The starting design was an antibody Fv directed against CTP synthetase. It sat with its heavy-chain loops over an acidic helix and the neighbouring hydrophobic residues of the target, while its light chain met the loop that follows the helix.

Target sequence: MKAIVVGPDRGIVDALESEGVEVISIEGVASGERLEDAGVADADLLVITDAAEATAIPVAREQNADLKTVAYTPDSMPEFVKGVLDLAVDPALLGPETVAEELVEPDS

Starting design: VH: QVQLVQSGAEVKKPGSSVKVSCKASGYNFEERYISWVRQAPGQGLEWMGRILAKFDIINYAQKFQGRVTITADKSTSTAYMELSSLRSEDTAVYYCARVHSLSLRGPFILYWGQGTTVTVSS VL: QSVLTQPPSASGTPGQRVTISCSGSSSNIGANGVNWYQQLPGTAPKLLIYDDNERPRGVPDRFSGSKSGTSASLAISGLQSEDEADYYCAAWDGSSYSTVFGGGIKLTVL

Modelled complex:
């Protein structure tokens, strides 16, 4: 399982790695070129931890229609991601370990 | 290694109450829903209710409203289900189960306890 | 009087493919993922399929799920004698704010 994380860590990188997820972090602006270079076409998961980087969601979804898109931020996501953002979680409600476990494929 | 370990079998008289425990380990107990599901002999699965311990959010199935009390003790990572005014038709195996709640397509029950047999007889 | 409707039984022979049906409504199967549980005699249910068609790790790929509208199916290919069990469909129901189950279907392997 491969994840791309855009924005501040918020503990989600370490939590996903503890679940055995390969994590690629993008620092700064997550352009279509940067998403492509990070391997978005083969990724399972995109996690946005900074609402300022919300444009990465529709851009990544154009490159990978099966990508699961997640916002892990206290801020509200803008209206333009409605329909392409699969899950929004406030870090004050659920810790990164809980979120990471629920984002991976469960064991039988 | 998520585990849900339930209390042992109980034999009860009609009109009494039973309290079943469910000790959880291997995850952050308070951040996940625990559901309670029962199964009478030869019958199907019946959802009773759930609790999210972090915020004391509790939901009961309408059928059990007024008879069931679901609680949790965060310090011991233990959920409880108490069913009062027992009748013979409450004879069943009672399961606790951990819910996977961040699914894109709604919550689902993922990990089940071993079950607790409650027999109600005179 | 289960909320989801399943036939009471099904049968098949080893090596064949069997399909198990489940019918619900717009407030459950129509809006939320269908999950399938296998229950072997004397044991707790076990998750077999989640979110309509996803398999947990450790579930063989001969088990598959599908959904169309408010109806769902579990398919078992290469049927084996150990597949003899009860199978339940389940879904979250947004109108009753609860998990709803099918009545269960007893699968016999002949």
């Amino acid at each position: 399982m491969k994840a791309i994380v855009v924005g501040p860590d918020r503990g989600i990188v370490d939590a996903l790695e503890s679940e055995g997820v390969e994590v690629i972090s993008i620092e700064g602006v997550a352009s279509g070129e940067r998403l492509e270079d990070a391997g978005v076409a083969d990724a399972d998961l995109l996690v946005i931890t900074d609402a300022a980087e919300a444009t990465a969601i529709p851009v990544a979804r154009e490159q990978n229609a099966d990508l699961k898109t997640v916002a892990y931020t206290p801020d509200s996501m803008p209206e333009f991601v409605k329909g392409v953002l699969d899950l929004a979680v406030d870090p004050a409600l659920l810790g990164p370990e809980t979120v990471a476990e629920e984002l991976v494929e469960p064991d039988s | 290694q998520v585990q849900l370990v339930q209390s042992g079998a109980e034999v009860k008289k009609p009109g009494s109450s039973v309290k079943v425990s469910c000790k959880a380990s291997g995850y952050n107990f308070e951040e996940r829903y625990i559901s309670w599901v029962r199964q009478a002999p030869g019958q199907g699965l019946e959802w009773m209710g759930r609790i999210l311990a972090k915020f004391d959010i509790i939901n009961y199935a309408q059928k059990f409203q007024g008879r069931v009390t679901i609680t949790a003790d965060k310090s011991t990572s233990t959920a409880y289900m108490e069913l009062s005014s027992l009748r013979s038709e409450d004879t069943a195996v009672y399961y606790c189960a951990r819910v996977h709640s961040l699914s894109l397509r709604g919550p689902f029950i993922l990990y089940w306890g071993q079950g607790t047999t409650v027999t109600v007889s005179s | 009087q289960s909320v989801l409707t399943q036939p009471p039984s099904a049968s098949g022979t080893p090596g064949q493919r069997v399909t198990i049906s489940c019918s619900g409504s717009s407030s459950n199967i129509g809006a939320n993922g269908v999950n399938w549980y296998q229950q072997l005699p004397g044991t707790a249910p076990k998750l077999l399929i989640y979110d309509d068609n996803e398999r947990p790790r450790g579930v063989p790929d001969r088990f598959s799920g599908s959904k169309s509208g408010t109806s769902a199916s579990l398919a078992i290919s290469g049927l084996q004698s150990e597949d003899e069990a009860d199978y339940y469909c389940a879904a979250w129901d947004g109108s009753s704010y609860s998990t709803v189950f099918g009545g269960g279907i007893k699968l016999t392997v002949l």

Residues are numbered sequentially along each chain, not by an antibody scheme. All structures and outcomes here were computed, and none was measured in an assay.

Heavy E31 and R32 lay against target T98, with the arginine also forming salt bridges to target E101 and E102. Heavy L102 nestled among target L87, V89, L94 and V99, and light Y50 and P56 rested on target P106.

The first mutant carried heavy H100K in CDR-H3, where the histidine had touched target E102 and hydrogen-bonded to its backbone. Predicted binding was far better than that of the starting design. The lysine kept these contacts and also reached the backbone of target E105, while heavy R32 and R98 gained salt bridges to that glutamate. A flexible, positive side chain probably suited this acidic stretch, despite the nearby target K68. This mutant became the template, the design on which further mutations were made.

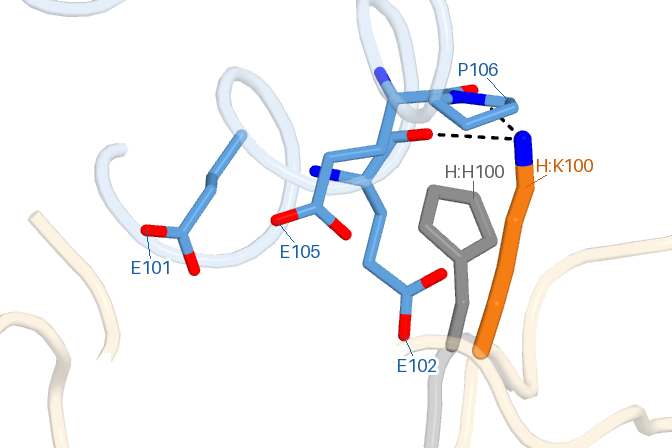
Heavy H100K, with the old side chain in gray, the new one in orange, and target E101, E102, E105 and P106 in blue. Throughout, dashed lines are the polar contacts of just the one model drawn; the discussion ignores those that don't recur across predictions.

Heavy G26K replaced a CDR-H1 glycine that only grazed target E101. The mutation was predicted to make the antibody stick more tightly. The lysine found no lasting partner, and heavy R32 lost its bridge to target E105, so the contacts do not explain the gain, although general attraction to an acidic surface may have contributed. G26K joined H100K in the template.

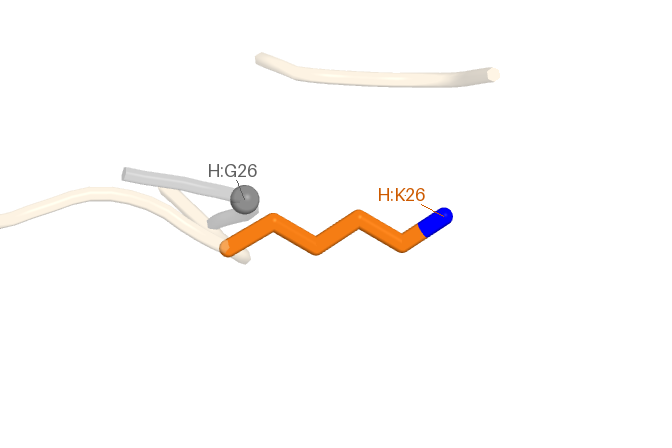
Heavy G26K, with no target residue close enough to be drawn.

Heavy R32K changed the CDR-H1 arginine that lay against target T98 and paired with target E101. The swap left an about equally good binder in the prediction. Lysine gave up the contact with target T98 but kept the salt bridge, suggesting that charge mattered more than shape here. The template retained arginine.

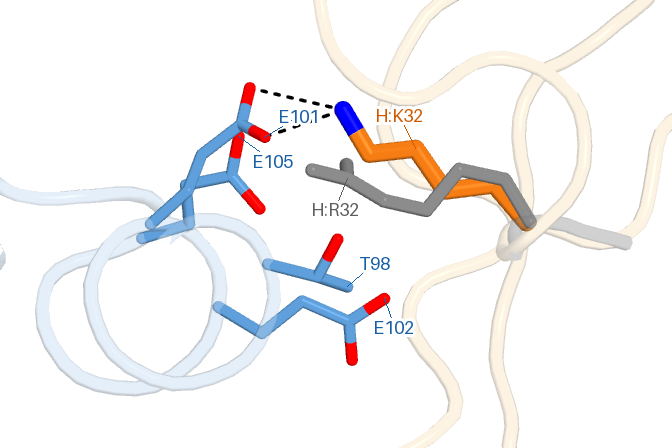
Heavy R32K beside target T98, E101, E102 and E105.

Heavy E31D shortened a CDR-H1 glutamate that touched target L94 and T98 and hydrogen-bonded to both target T98 and the backbone of target G95. This mutant showed reduced predicted binding and was set aside. Aspartate kept the other contacts but lost the backbone bond, and heavy F55 came away from target L93. The charge was unchanged, so the shorter reach was the likely cause.

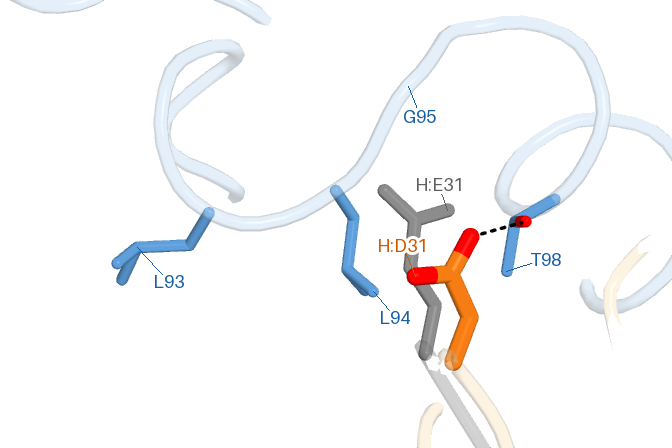
Heavy E31D beside target L93, L94, G95 and T98.

Heavy R32T put a small, neutral residue in place of the arginine that contacted target T98 and E101. The modelled complex bound far less tightly than the template. Threonine made no salt bridge, and heavy R98, K100 and L110 lost contacts with target E105. New contacts from heavy K26, Y27 and N28 evidently did not compensate. Together with R32K, this pointed to a need for a long, positive side chain.

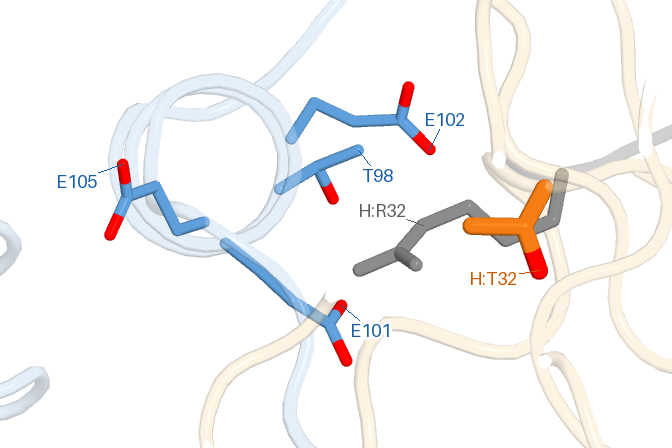
Heavy R32T with target T98, E101, E102 and E105.

Heavy E31N substituted a shorter, neutral amide for the glutamate that engaged target L94, G95 and T98. Computed binding was far worse than that of the template. The mutant could not be placed reliably on the target, so its contacts are unknown. Losing charge as well as reach may explain why it fared worse than E31D.

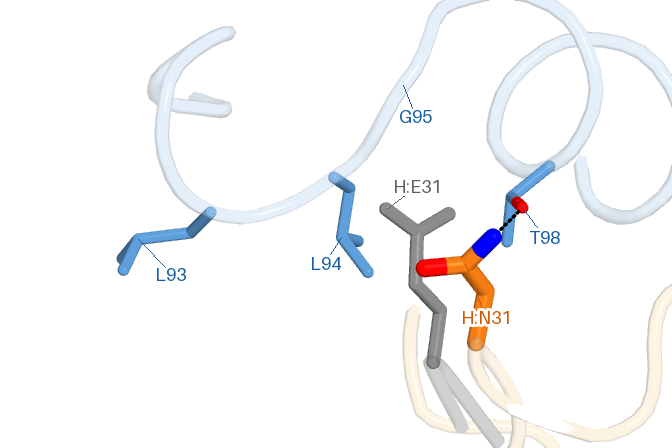
Heavy E31N with target L93, L94, G95 and T98.

Heavy N28D altered a CDR-H1 asparagine that hydrogen-bonded to target T98. The antibody was predicted to stick far less tightly. Aspartate lost the bond and only brushed target E97 and T98. Its negative charge was probably unwelcome beside the acidic helix.

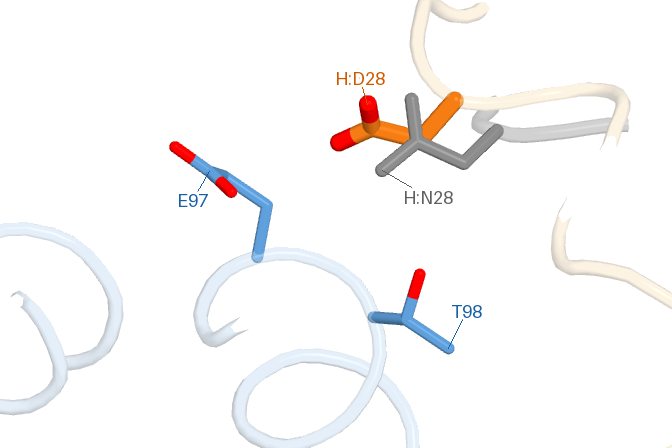
Heavy N28D near target E97 and T98.

Heavy K100M replaced the CDR-H3 lysine that touched target E102 and bonded to the backbone of target E102 and E105. The swap left a much weaker predicted binder. Methionine lay against target E102 and P106 but made neither hydrogen bond. Both histidine and lysine could donate such bonds, and nonpolar contact appeared to be a poor substitute.

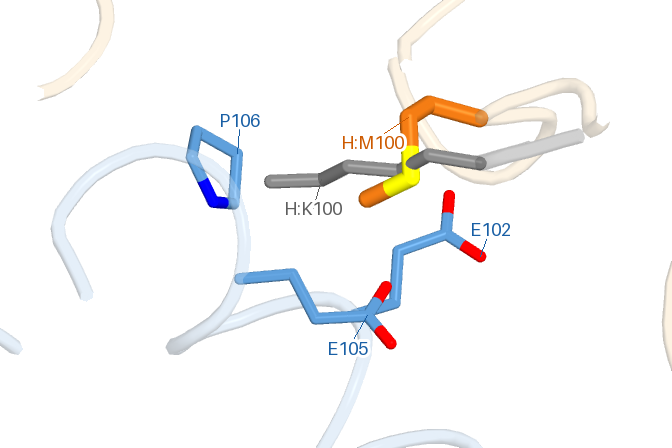
Heavy K100M beside target E102, E105 and P106.

Heavy F55M exchanged the CDR-H2 phenylalanine that rested on target L93. The mutant showed essentially unchanged predicted binding. Methionine covered the same leucine, which suggested that a hydrophobic side chain sufficed without an aromatic ring. The template kept phenylalanine.

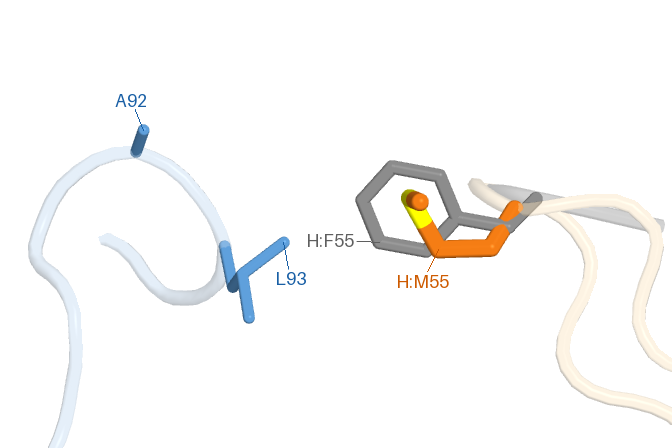
Heavy F55M near target A92 and L93.

Light Y50K changed a framework tyrosine that lay against target P106 and hydrogen-bonded to target D107. The complex was predicted to bind far less tightly than the template, and no dependable arrangement emerged for it. Aromatic rings pack well against proline, and a positive charge presumably could not replace that fit, even near an aspartate.

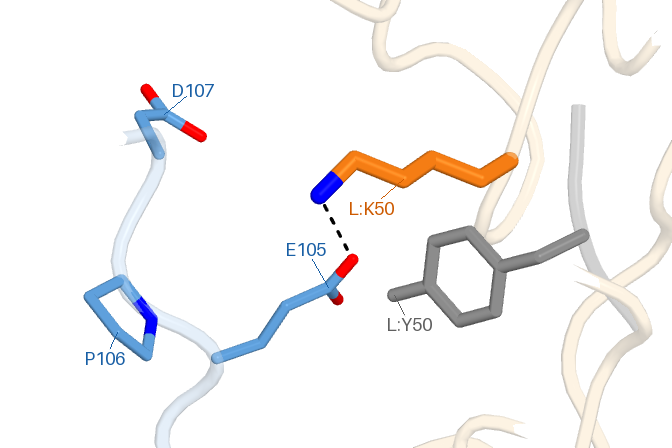
Light Y50K beside target E105, P106 and D107.

Heavy N28I placed a branched, nonpolar residue where the CDR-H1 asparagine had bonded to target T98. Predicted binding was better than that of the template. Isoleucine only skimmed target E97 and T98. Elsewhere, heavy R32 regained its bridge to target E105, while heavy K100 lost its packing against target E102 and light Y50 its bond to target D107. These mixed shifts do not clearly explain the gain. The asparagine's hydrogen bond did appear dispensable, which supported charge as the trouble with N28D. N28I was carried into the template.

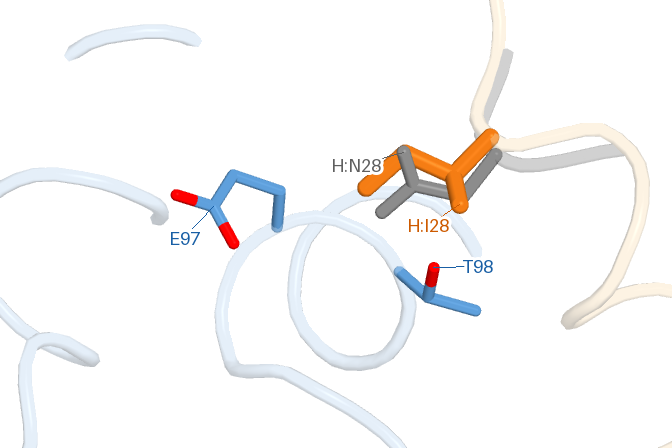
Heavy N28I near target E97 and T98.

Heavy E31Y introduced an aromatic ring in place of the glutamate that fitted against target L94, G95 and T98. In the prediction, this made the antibody stick far less tightly, and its position on the target was uncertain. With aspartate and asparagine also disfavored, the site seemed to require both the length and the carboxylate of glutamate.

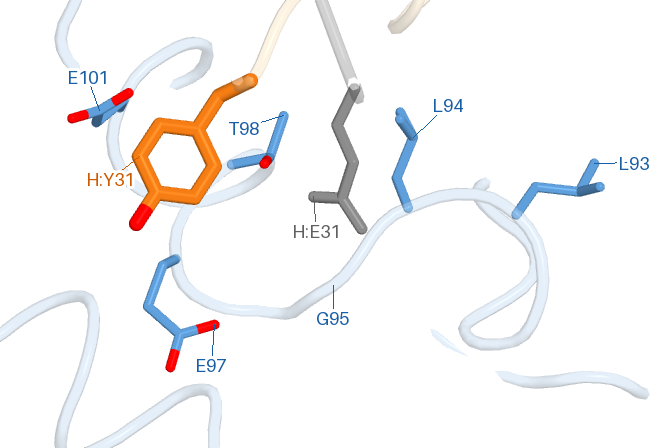
Heavy E31Y with target L93, L94, G95, E97, T98 and E101.

Heavy S103M enlarged a CDR-H3 serine that made only glancing contact with target L87. The result was a much weaker binder by computation. Methionine reached target K68, but heavy R32 and R98 lost their bridges to target E105, and the backbone bond made by heavy K100 moved from target E105 to V104. The added bulk may have shifted the loop and disturbed this polar network.

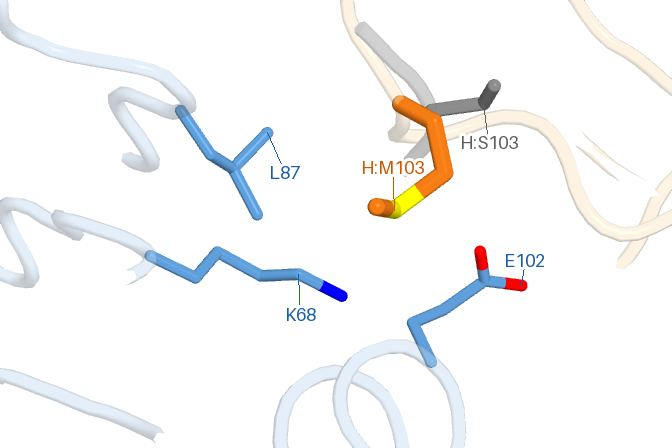
Heavy S103M beside target K68, L87 and E102.

Heavy K54M replaced the CDR-H2 lysine that hydrogen-bonded to the backbone of target L93. The mutant showed greatly reduced predicted binding and gave no trustworthy model of the interface. Methionine is similar in size but lacks the charged amino group, so loss of the bond, the charge or both was the likely cause.

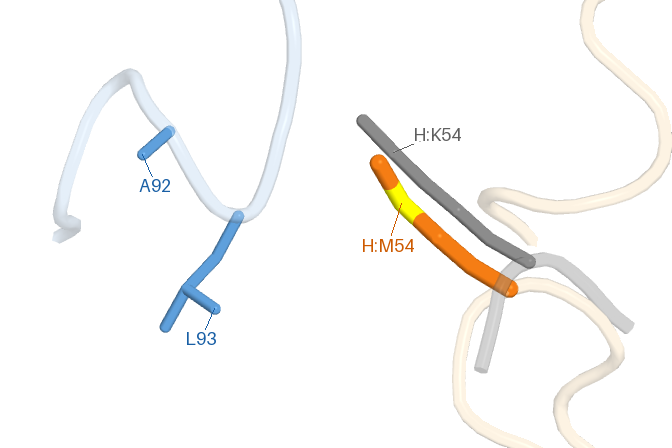
Heavy K54M near target A92 and L93.

Heavy S103Y put tyrosine in place of the serine that lay at the edge of target L87. The complex was expected to bind far less tightly than the template. Its geometry was too uncertain for contacts to be read. Since tyrosine, like methionine, is much larger than serine, lack of room was a plausible explanation for both.

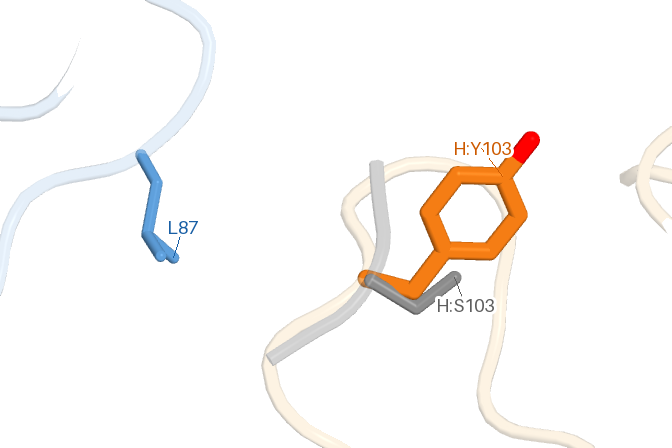
Heavy S103Y near target L87.

The best design overall combined heavy G26K, N28I and H100K. Its interface was modelled with confidence, and its predicted binding was far better than that of the starting design.

Final design: VH: QVQLVQSGAEVKKPGSSVKVSCKASKYIFEERYISWVRQAPGQGLEWMGRILAKFDIINYAQKFQGRVTITADKSTSTAYMELSSLRSEDTAVYYCARVKSLSLRGPFILYWGQGTTVTVSS VL: QSVLTQPPSASGTPGQRVTISCSGSSSNIGANGVNWYQQLPGTAPKLLIYDDNERPRGVPDRFSGSKSGTSASLAISGLQSEDEADYYCAAWDGSSYSTVFGGGIKLTVL

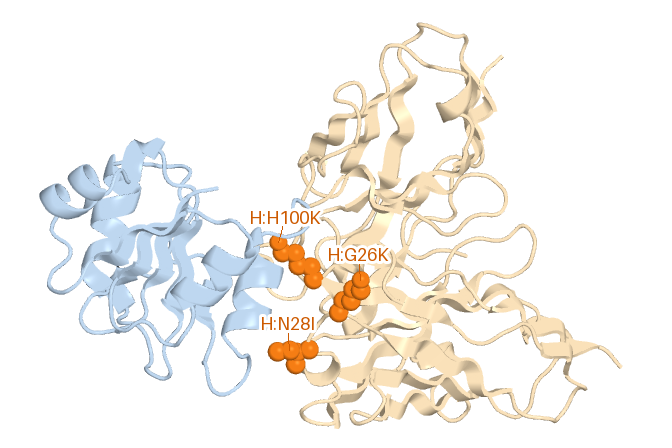
The whole final complex, with the target in pale blue, the antibody in pale orange and the side chains that differ from the start as orange spheres.

Against this target, the predictions favored long, positive side chains facing the acidic helix and the loop after it. Arginine or lysine served at heavy 32, lysine at heavy 100 bonded to the backbone of target E102 and E105, and heavy R98 paired with target E105. They also favored glutamate at heavy 31 for target G95 and T98, and lysine at heavy 54 for the backbone of target L93. Nonpolar contact came from phenylalanine or methionine at heavy 55, tyrosine at light 50 against target P106, and heavy L102, which was never varied, in the hydrophobic patch. At the rim, lysine at heavy 26 and isoleucine at heavy 28 helped for less certain reasons. The predictions disfavored an acid at heavy 28, bulk at heavy 103, loss of positive charge at heavy 32, 54 or 100, and every replacement tried for heavy E31 or light Y50.